# Side-chain replacements in a minibinder against a TonB C-terminal domain

Target, from a Bacteroidota TonB C-terminal domain-containing protein: MSDGEYMDTTSGNNEQCKEVNTYYYSVGGKYPESSSSLLKEAQIFLEKNSKTYSNNGYITFRFRINCDGKMMKKVQVLQTDENYKTNHFDKMFVNELFSFIKILDKWKIAKTKKDEPYSYITFITFKIKNGKVINIIP

Starting minibinder, 67 residues: QLSKKELEGVSLDDIKKYEVVKIFKLESDDPKYKEYFVLLKEDGKPRMVVFFENKKNKKKGKLVLLN

Here is the predicted structure of the unmutated complex.
């Protein structure tokens, strides 16, 4: 019974993978592009859509990377305004950001000391100003 | 201070010393921890942290800074 919205994805649905409660920071699992490079890619991706947005705030996507390096189905979406207070962005804007995340394909495959692959949880937060991504965290 | 990326031995009372603005409960099947995404301000500076509340011992929680 977690807070936030969930989105469905068709990628990363490998149920044979060992599930452990591990986060990206414990396995060096930050997406391997620099934050500035990823930011530019997100901005270019969003420019393909002709819609204009004006909202400010933060949108955080939390999801699991499966043992095959792919994003799993359940994605938690956490939204606030620029002051961290309750806020919800236009759903189409959130879906555009979600579409961008789904194309990321360089996720690290985490492995145990026995060389067994396993899944881990990661976060991506977009800072939004006037409907544009101005920063990505981490 | 949140200068370290990971802190252990953290309680909810330790977190409440900051200006906590928003807490999201995170989905988790972990038998040991309840997990929260906490948006707070440290001396006015916005911070994003994950708080792991130990179900058996409230003084043995963990805190991870994301930014």
């Amino acid at each position: 019974m977690s807070d936030g919205e969930y989105m469905d994805t068709t990628s990363g649905n490998n149920e044979q993978c060992k599930e452990v409660n591990t986060y990206y920071y414990s396995v060096g699992g930050k997406y391997p592009e620099s934050s500035s490079s990823l930011l530019k890619e997100a901005q270019i991706f969003l420019e393909k859509n002709s819609k204009t947005y004006s909202n400010n705030g933060y949108i955080t996507f939390r999801f699991r990377i499966n043992c095959d390096g792919k994003m799993m189905k359940k994605v938690q979406v956490l939204q606030t305004d620029e002051n961290y207070k309750t806020n919800h962005f236009d759903k189409m804007f959130v879906n555009e950001l979600f579409s961008f995340i789904k194309i990321l394909d360089k996720w690290k495959i985490a492995k145990t000391k026995k060389d067994e692959p396993y899944s881990y949880i990661t976060f991506i937060t977009f800072k939004i100003k006037n409907g544009k991504v101005i920063n990505i965290i981490p | 201070q949140l200068s370290k990326k990971e802190l252990e031995g953290v309680s909810l009372d330790d977190i409440k010393k900051y200006e906590v603005v928003k807490i999201f409960k995170l989905e988790s099947d972990d038998p040991k921890y309840k997990e929260y995404f906490v948006l707070l301000k440290e001396d006015g500076k916005p911070r994003m942290v994950v708080f792991f509340e130990n179900k058996k011992n409230k003084k043995k929680g963990k805190l991870v800074l994301l930014n």

The site centered on target strands bearing Thr60, Arg62, Leu78, Thr80, Phe123 and Thr125. Target Tyr84 bordered one part of it, and Tyr23, Tyr24 and Tyr25 another. The binder covered this surface with its own strands and loops. Nothing was assayed: all structures and effects on binding were a model's predictions.

Each mutant was made from the best design so far, the incumbent, and compared with it.

## 1. M48Q

Binder Met48, on strand 4, lay against target Tyr58, Tyr84, Thr125 and Ile137. The mutant was a better predicted binder and became the incumbent. Gln48 kept only Thr125 as a partner but hydrogen-bonded to it, suggesting that a polar contact could more than repay the lost packing.

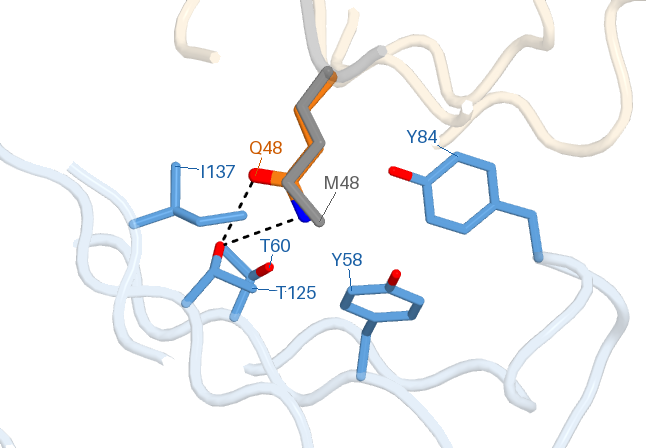
M48Q, with the old side chain gray, the new one orange, and target Tyr58, Thr60, Tyr84, Thr125 and Ile137 blue. Each close-up shows one of several predicted models, with close polar atoms joined by dashes; the text counts only contacts that most of the models share.

## 2. R47A

Binder Arg47 only grazed target Tyr84. Predicted affinity was lower with alanine, and the incumbent stayed. Ala47 made a backbone hydrogen bond to Tyr84, but packing on target Tyr6, Lys85 and Ile137 was lost elsewhere, so the effect may have been indirect.

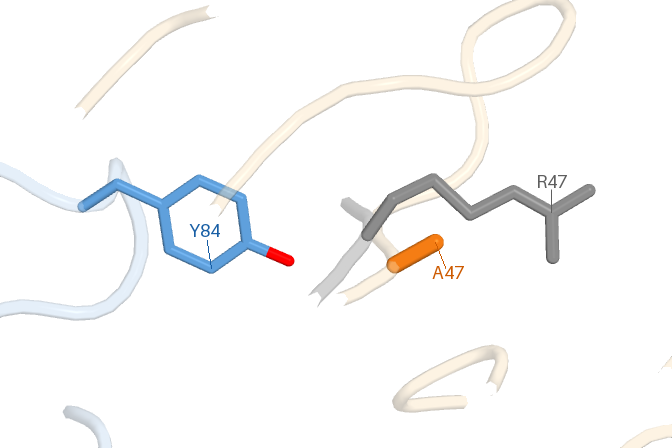
R47A beside target Tyr84.

## 3. D30Q+Q48W

Binder Asp30 hydrogen-bonded to target Asn21, and binder Gln48 to target Thr125. The pair was predicted to destabilize the complex greatly and was dropped. Gln30 preserved its contact, whereas Trp48 traded Thr125 for target Tyr58, Tyr84 and Ile137. The bulky indole may have disturbed nearby packing, although neither replacement was tested alone.

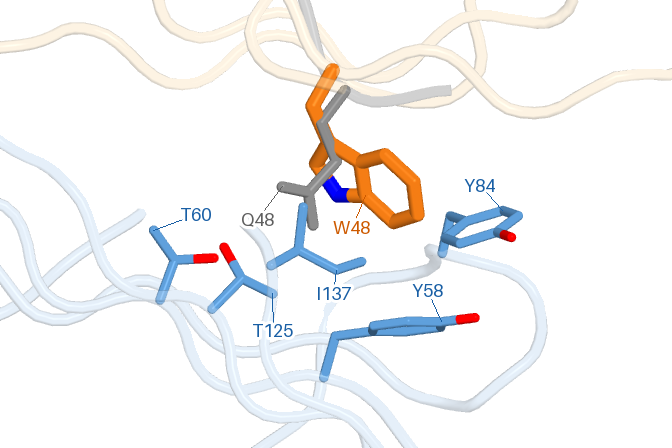
Q48W among target Tyr58, Tyr84, Thr125 and Ile137.

## 4. K22S+Q48F

Binder Lys22 and Gln48 hydrogen-bonded to target Thr86 and Thr125, respectively. Predicted affinity hardly moved, and the incumbent remained. Ser22 bonded to the backbone of target Tyr84, while Phe48 rested on target Tyr58, Thr125 and Ile137. The bond to Thr125 thus appeared dispensable when other contacts compensated.

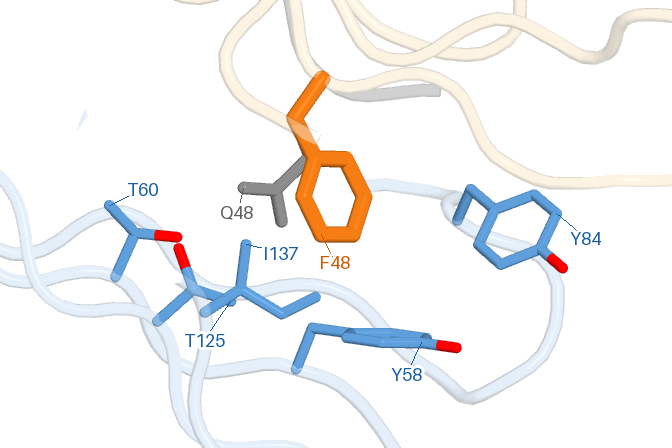
Q48F with target Tyr58, Thr125 and Ile137.

## 5. F24N+L66M

Binder Phe24 covered target Asp3, Leu78 and Thr80, and binder Leu66 met target Tyr24 and Phe123. This mutant was a much poorer predicted binder and was discarded. Asn24 retained only Leu78, and Met66 only Phe123. Reduced nonpolar burial was the likely cost, though it could not be apportioned between the replacements.

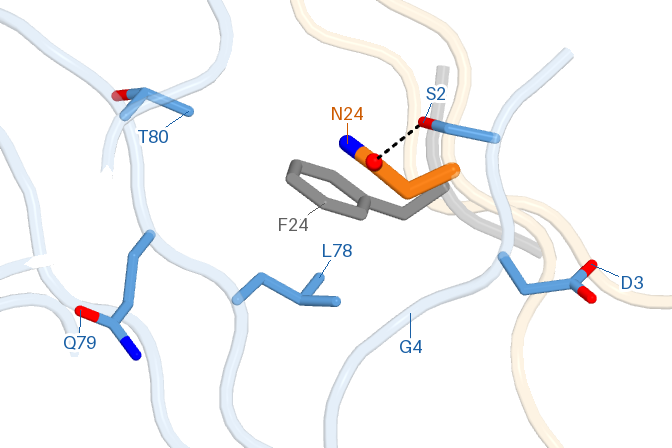
F24N near target Asp3, Leu78 and Thr80.

## 6. F37Y+Q48R

Binder Phe37 sat on target Thr60, Leu78 and Phe123, while binder Gln48 bonded to target Thr125. The mutant was predicted to bind about as well as the incumbent, which was retained. Tyr37 still reached Leu78 and Phe123, and Arg48 still bonded to Thr125, so the main interactions seemed conserved.

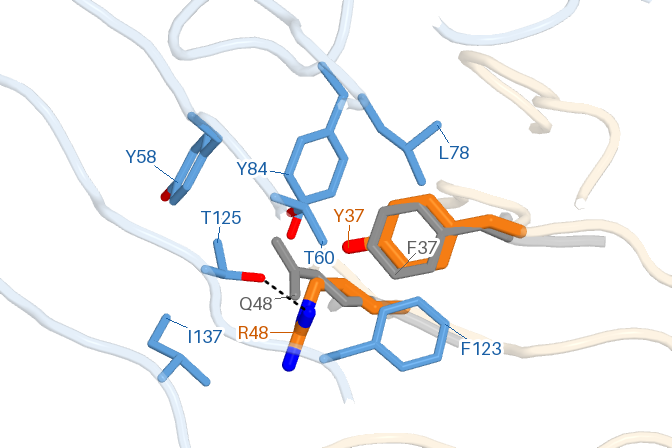
F37Y+Q48R with target Thr60, Leu78, Phe123 and Thr125.

## 7. L39Y

Binder Leu39, on strand 3, nestled against target Thr80 and Tyr84. By the model, the mutant was far less likely to bind, and it was set aside. Tyr39 kept both partners and even added a hydrogen bond to target Thr60. Those contacts did not explain the penalty, though the larger ring may have fitted poorly.

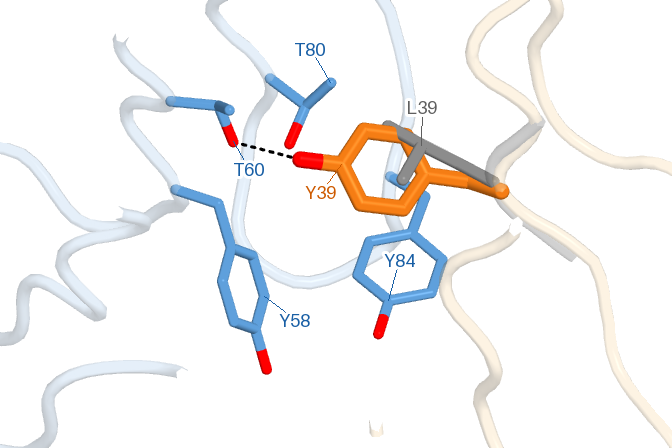
L39Y among target Tyr58, Thr60, Thr80 and Tyr84.

## 8. K41L

Binder Lys41 made only glancing contact with target Asn83. The mutant was predicted to bind worse and was not kept. Leu41 found no lasting partner, and binder Glu35 lost a hydrogen bond to target Asn21. The local contacts offered no clear cause.

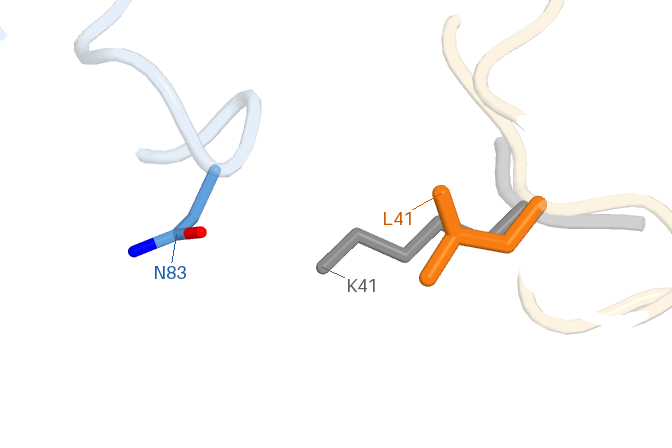
K41L beside target Asn83.

## 9. V21K+K41L

Binder Val21 leaned on target Tyr84 and Lys85, and binder Lys41 brushed target Asn83. Predicted affinity was essentially unchanged, so the incumbent stood. Lys21 touched Tyr84 but lay near the like charge of Lys85, and Leu41 again lacked a partner. Since K41L alone had been unfavorable, V21K apparently offset it, for reasons the contacts did not reveal.

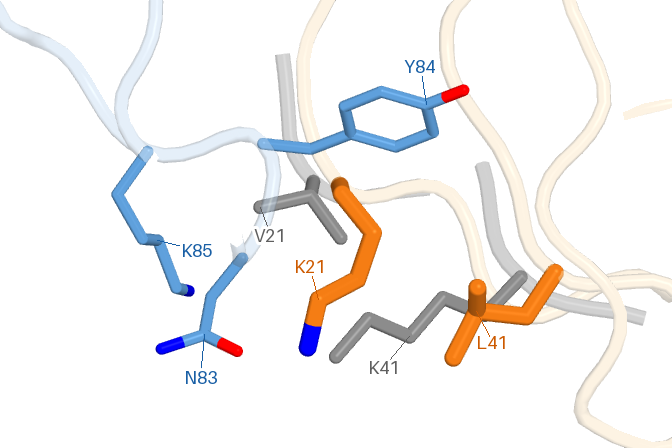
V21K+K41L with target Asn83, Tyr84 and Lys85.

## 10. D29N+V50L

Binder Asp29 lay in a loop near the negative charge of target Glu19, and binder Val50 touched target Phe123. The replacements were predicted to stabilize the complex, and both were carried forward. Asn29 had no persistent contact, while the longer Leu50 spanned target Tyr23, Tyr25 and Phe123. Relief of repulsion, fuller packing against the aromatic rings, or both could have been responsible.

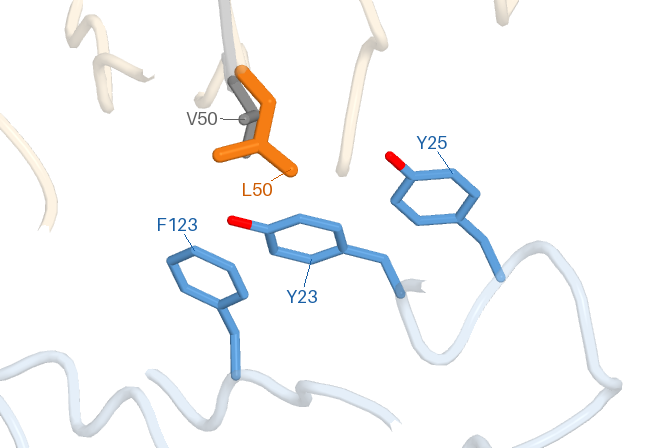
V50L against target Tyr23, Tyr25 and Phe123.

## 11. L50K+F52Q

Binder Leu50 occupied that aromatic patch, with binder Phe52 alongside on target Tyr23. Predicted affinity was far lower, and the incumbent held. The binder adopted a different pose, in which Lys50 scarcely reached target Tyr25 and Gln52 had no stable contact. Polar side chains probably could not replace the hydrophobic surface that had seated this strand.

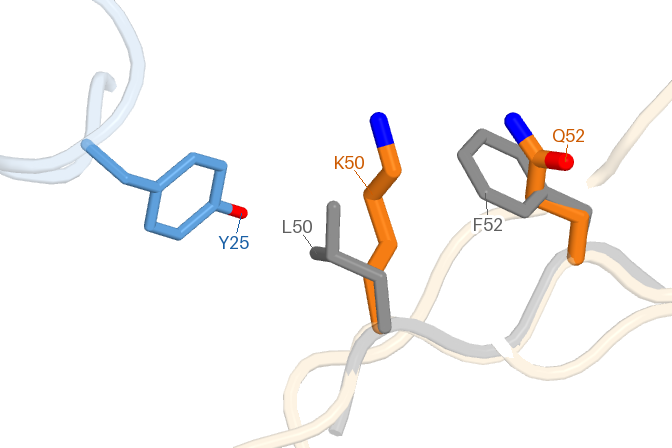
L50K+F52Q near target Tyr25, with the old binder superimposed on the new pose.

## 12. E35D+L40D

Binder Glu35 formed a salt bridge with target Arg62 and both packed against and hydrogen-bonded to target Tyr23. Binder Leu40 hardly met target Tyr84. The mutant was much less likely to bind, by the model, and was rejected. It could not be placed reliably, so its contacts were unknown. Shortening Glu35 may have broken its polar links, or Asp40 may have unsettled strand 3.

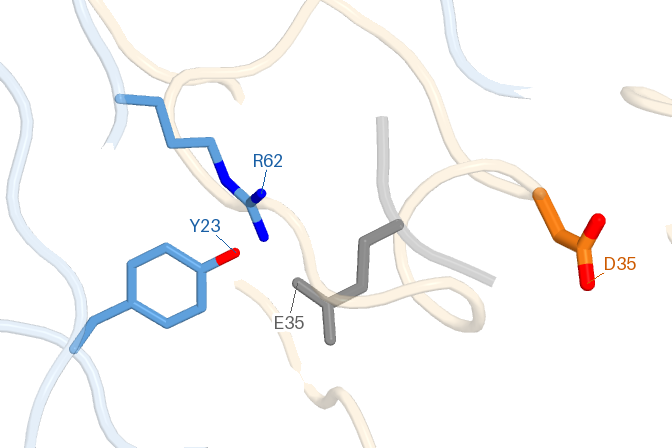
E35D with target Tyr23 and Arg62, the mutant superimposed on the earlier design's pose.

## 13. E6P+K22N

Binder Glu6, in a loop, skimmed target Tyr25, and binder Lys22 bonded to target Thr86. The mutant was predicted to bind better and became the incumbent. Pro6 packed against Tyr25, while Asn22 bonded to both Thr86 and the backbone of target Tyr84. Either gain might have outweighed the contacts lost with target Asp3 and Lys85.

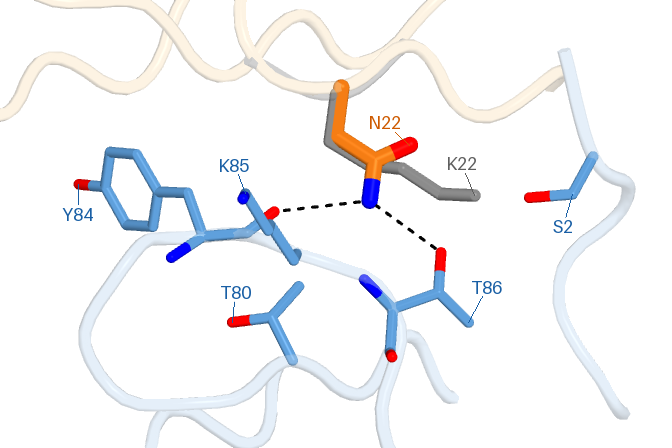
K22N near target Tyr84, Lys85 and Thr86.

## 14. L26D+Y36I

Binder Leu26 rested on target Arg62, and binder Tyr36 on target Met1. The pair was predicted to destabilize the complex severely and was not adopted. Asp26 gained a salt bridge to Arg62, but Ile36 lost Met1, and the backbone of binder Lys25 and Glu27 lost hydrogen bonds to target Gln76 and Arg62. The new charge pair seemingly could not cover these losses.

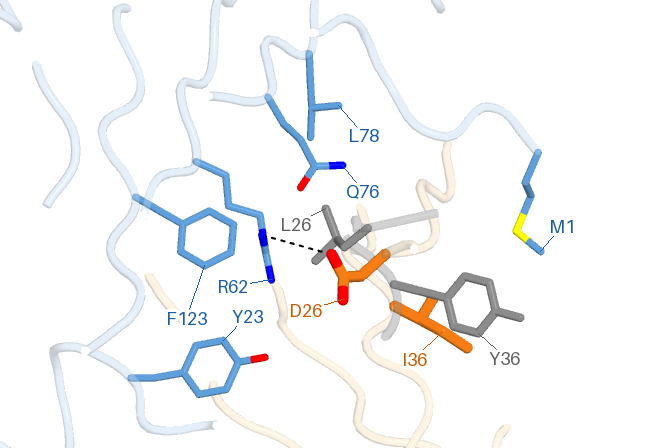
L26D+Y36I with target Met1, Arg62 and Gln76.

## 15. L26W+R47L

Binder Leu26 contacted target Arg62, while binder Arg47 lay at the fringe of target Tyr84. The mutant was a comparable predicted binder and did not displace the incumbent. Trp26 spread across target Thr60, Arg62, Gln76, Val77, Leu78 and Phe123, and the Leu47 backbone bonded to Tyr84. The backbone bonds lost in the preceding mutant vanished again, perhaps cancelling the added packing, though R47L may also have carried a cost.

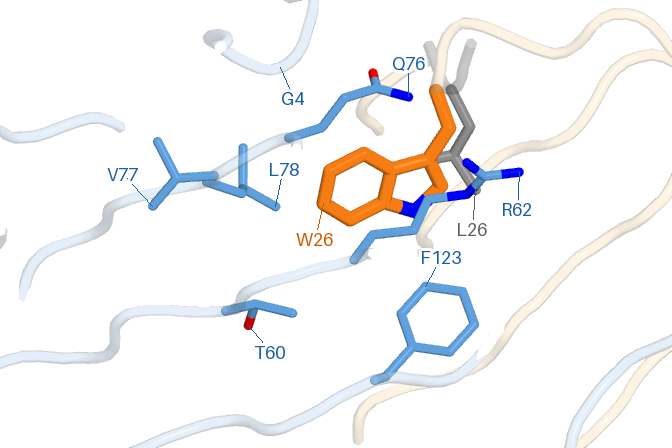
L26W among target Thr60, Arg62, Gln76, Leu78 and Phe123.

## 16. R47V

Binder Arg47, still only marginally in touch with target Tyr84, was changed to valine. The result was a poorer predicted binder, and arginine stayed. Val47 touched Tyr84 just as lightly, leaving the difference unexplained by contacts.

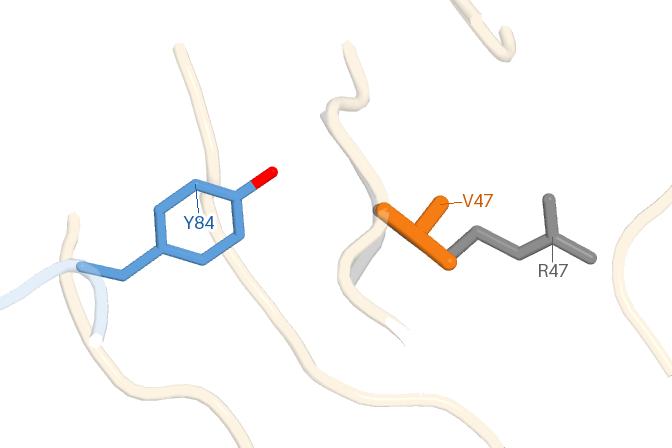
R47V beside target Tyr84.

## 17. L66Y

Binder Leu66 lay on target Tyr24, Tyr25 and Phe123. Predicted affinity was about the same, and the incumbent was kept. Tyr66 left Tyr25 but reached target Thr125, Ile137 and Pro138, hydrogen-bonding to the first two. Binder Gln48 lost its own bond to Thr125, suggesting that interactions had been exchanged with little net gain.

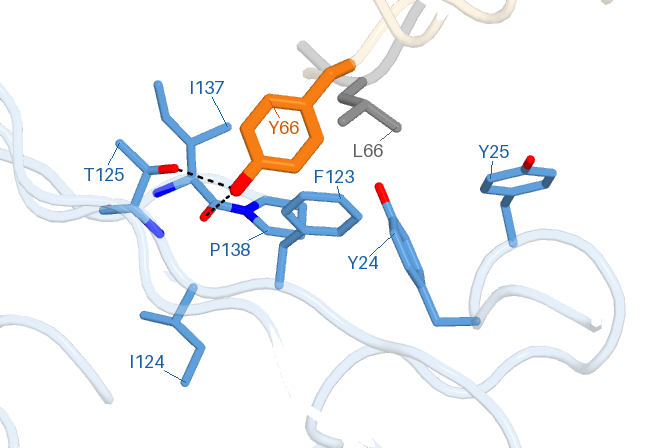
L66Y with target Tyr24, Phe123, Thr125, Ile137 and Pro138.

## The final design and what the predictions favored

The best design was mutant 13, which carried E6P+K22N+D29N+M48Q+V50L. It was predicted to bind far better than the starting design, and its interface was modelled with confidence.

Final sequence: QLSKKPLEGVSLDDIKKYEVVNIFKLESNDPKYKEYFVLLKEDGKPRQVLFFENKKNKKKGKLVLLN

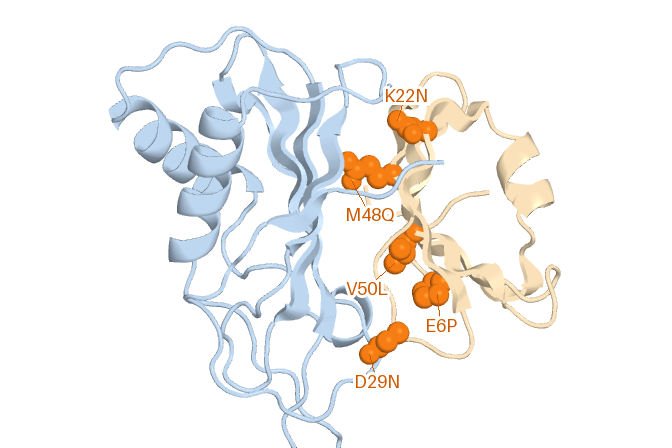
The final complex, with the target pale blue, the binder pale orange, and side chains that differ from the start as orange spheres.

The predictions favored a hydrophobic binder face: Phe24 and Phe37 over target Leu78, Leu39 against target Tyr84, and Leu50, Phe52 and Leu66 on the patch formed by target Tyr23, Tyr24, Tyr25 and Phe123. Tyrosine was tolerated at binder positions 37 and 66, but not at 39.

Around this face they favored polar groups able to reach their partners: binder Gln48 to target Thr125, binder Asn22 to target Tyr84 and Thr86, and binder Glu35 to target Tyr23 and Arg62. Proline at binder position 6 and a neutral residue at 29 also belonged to favorable pairs.

The predictions argued for keeping binder Arg47 and Lys41 despite their sparse contacts. On the evidence of paired replacements, they disfavored polar residues at binder positions 24, 50 and 52, tryptophan at 48, and aspartate at 26, 35 and 40. Above all, they favored side chains that fitted without displacing existing backbone bonds and packing, since extra contacts alone did not ensure higher predicted affinity.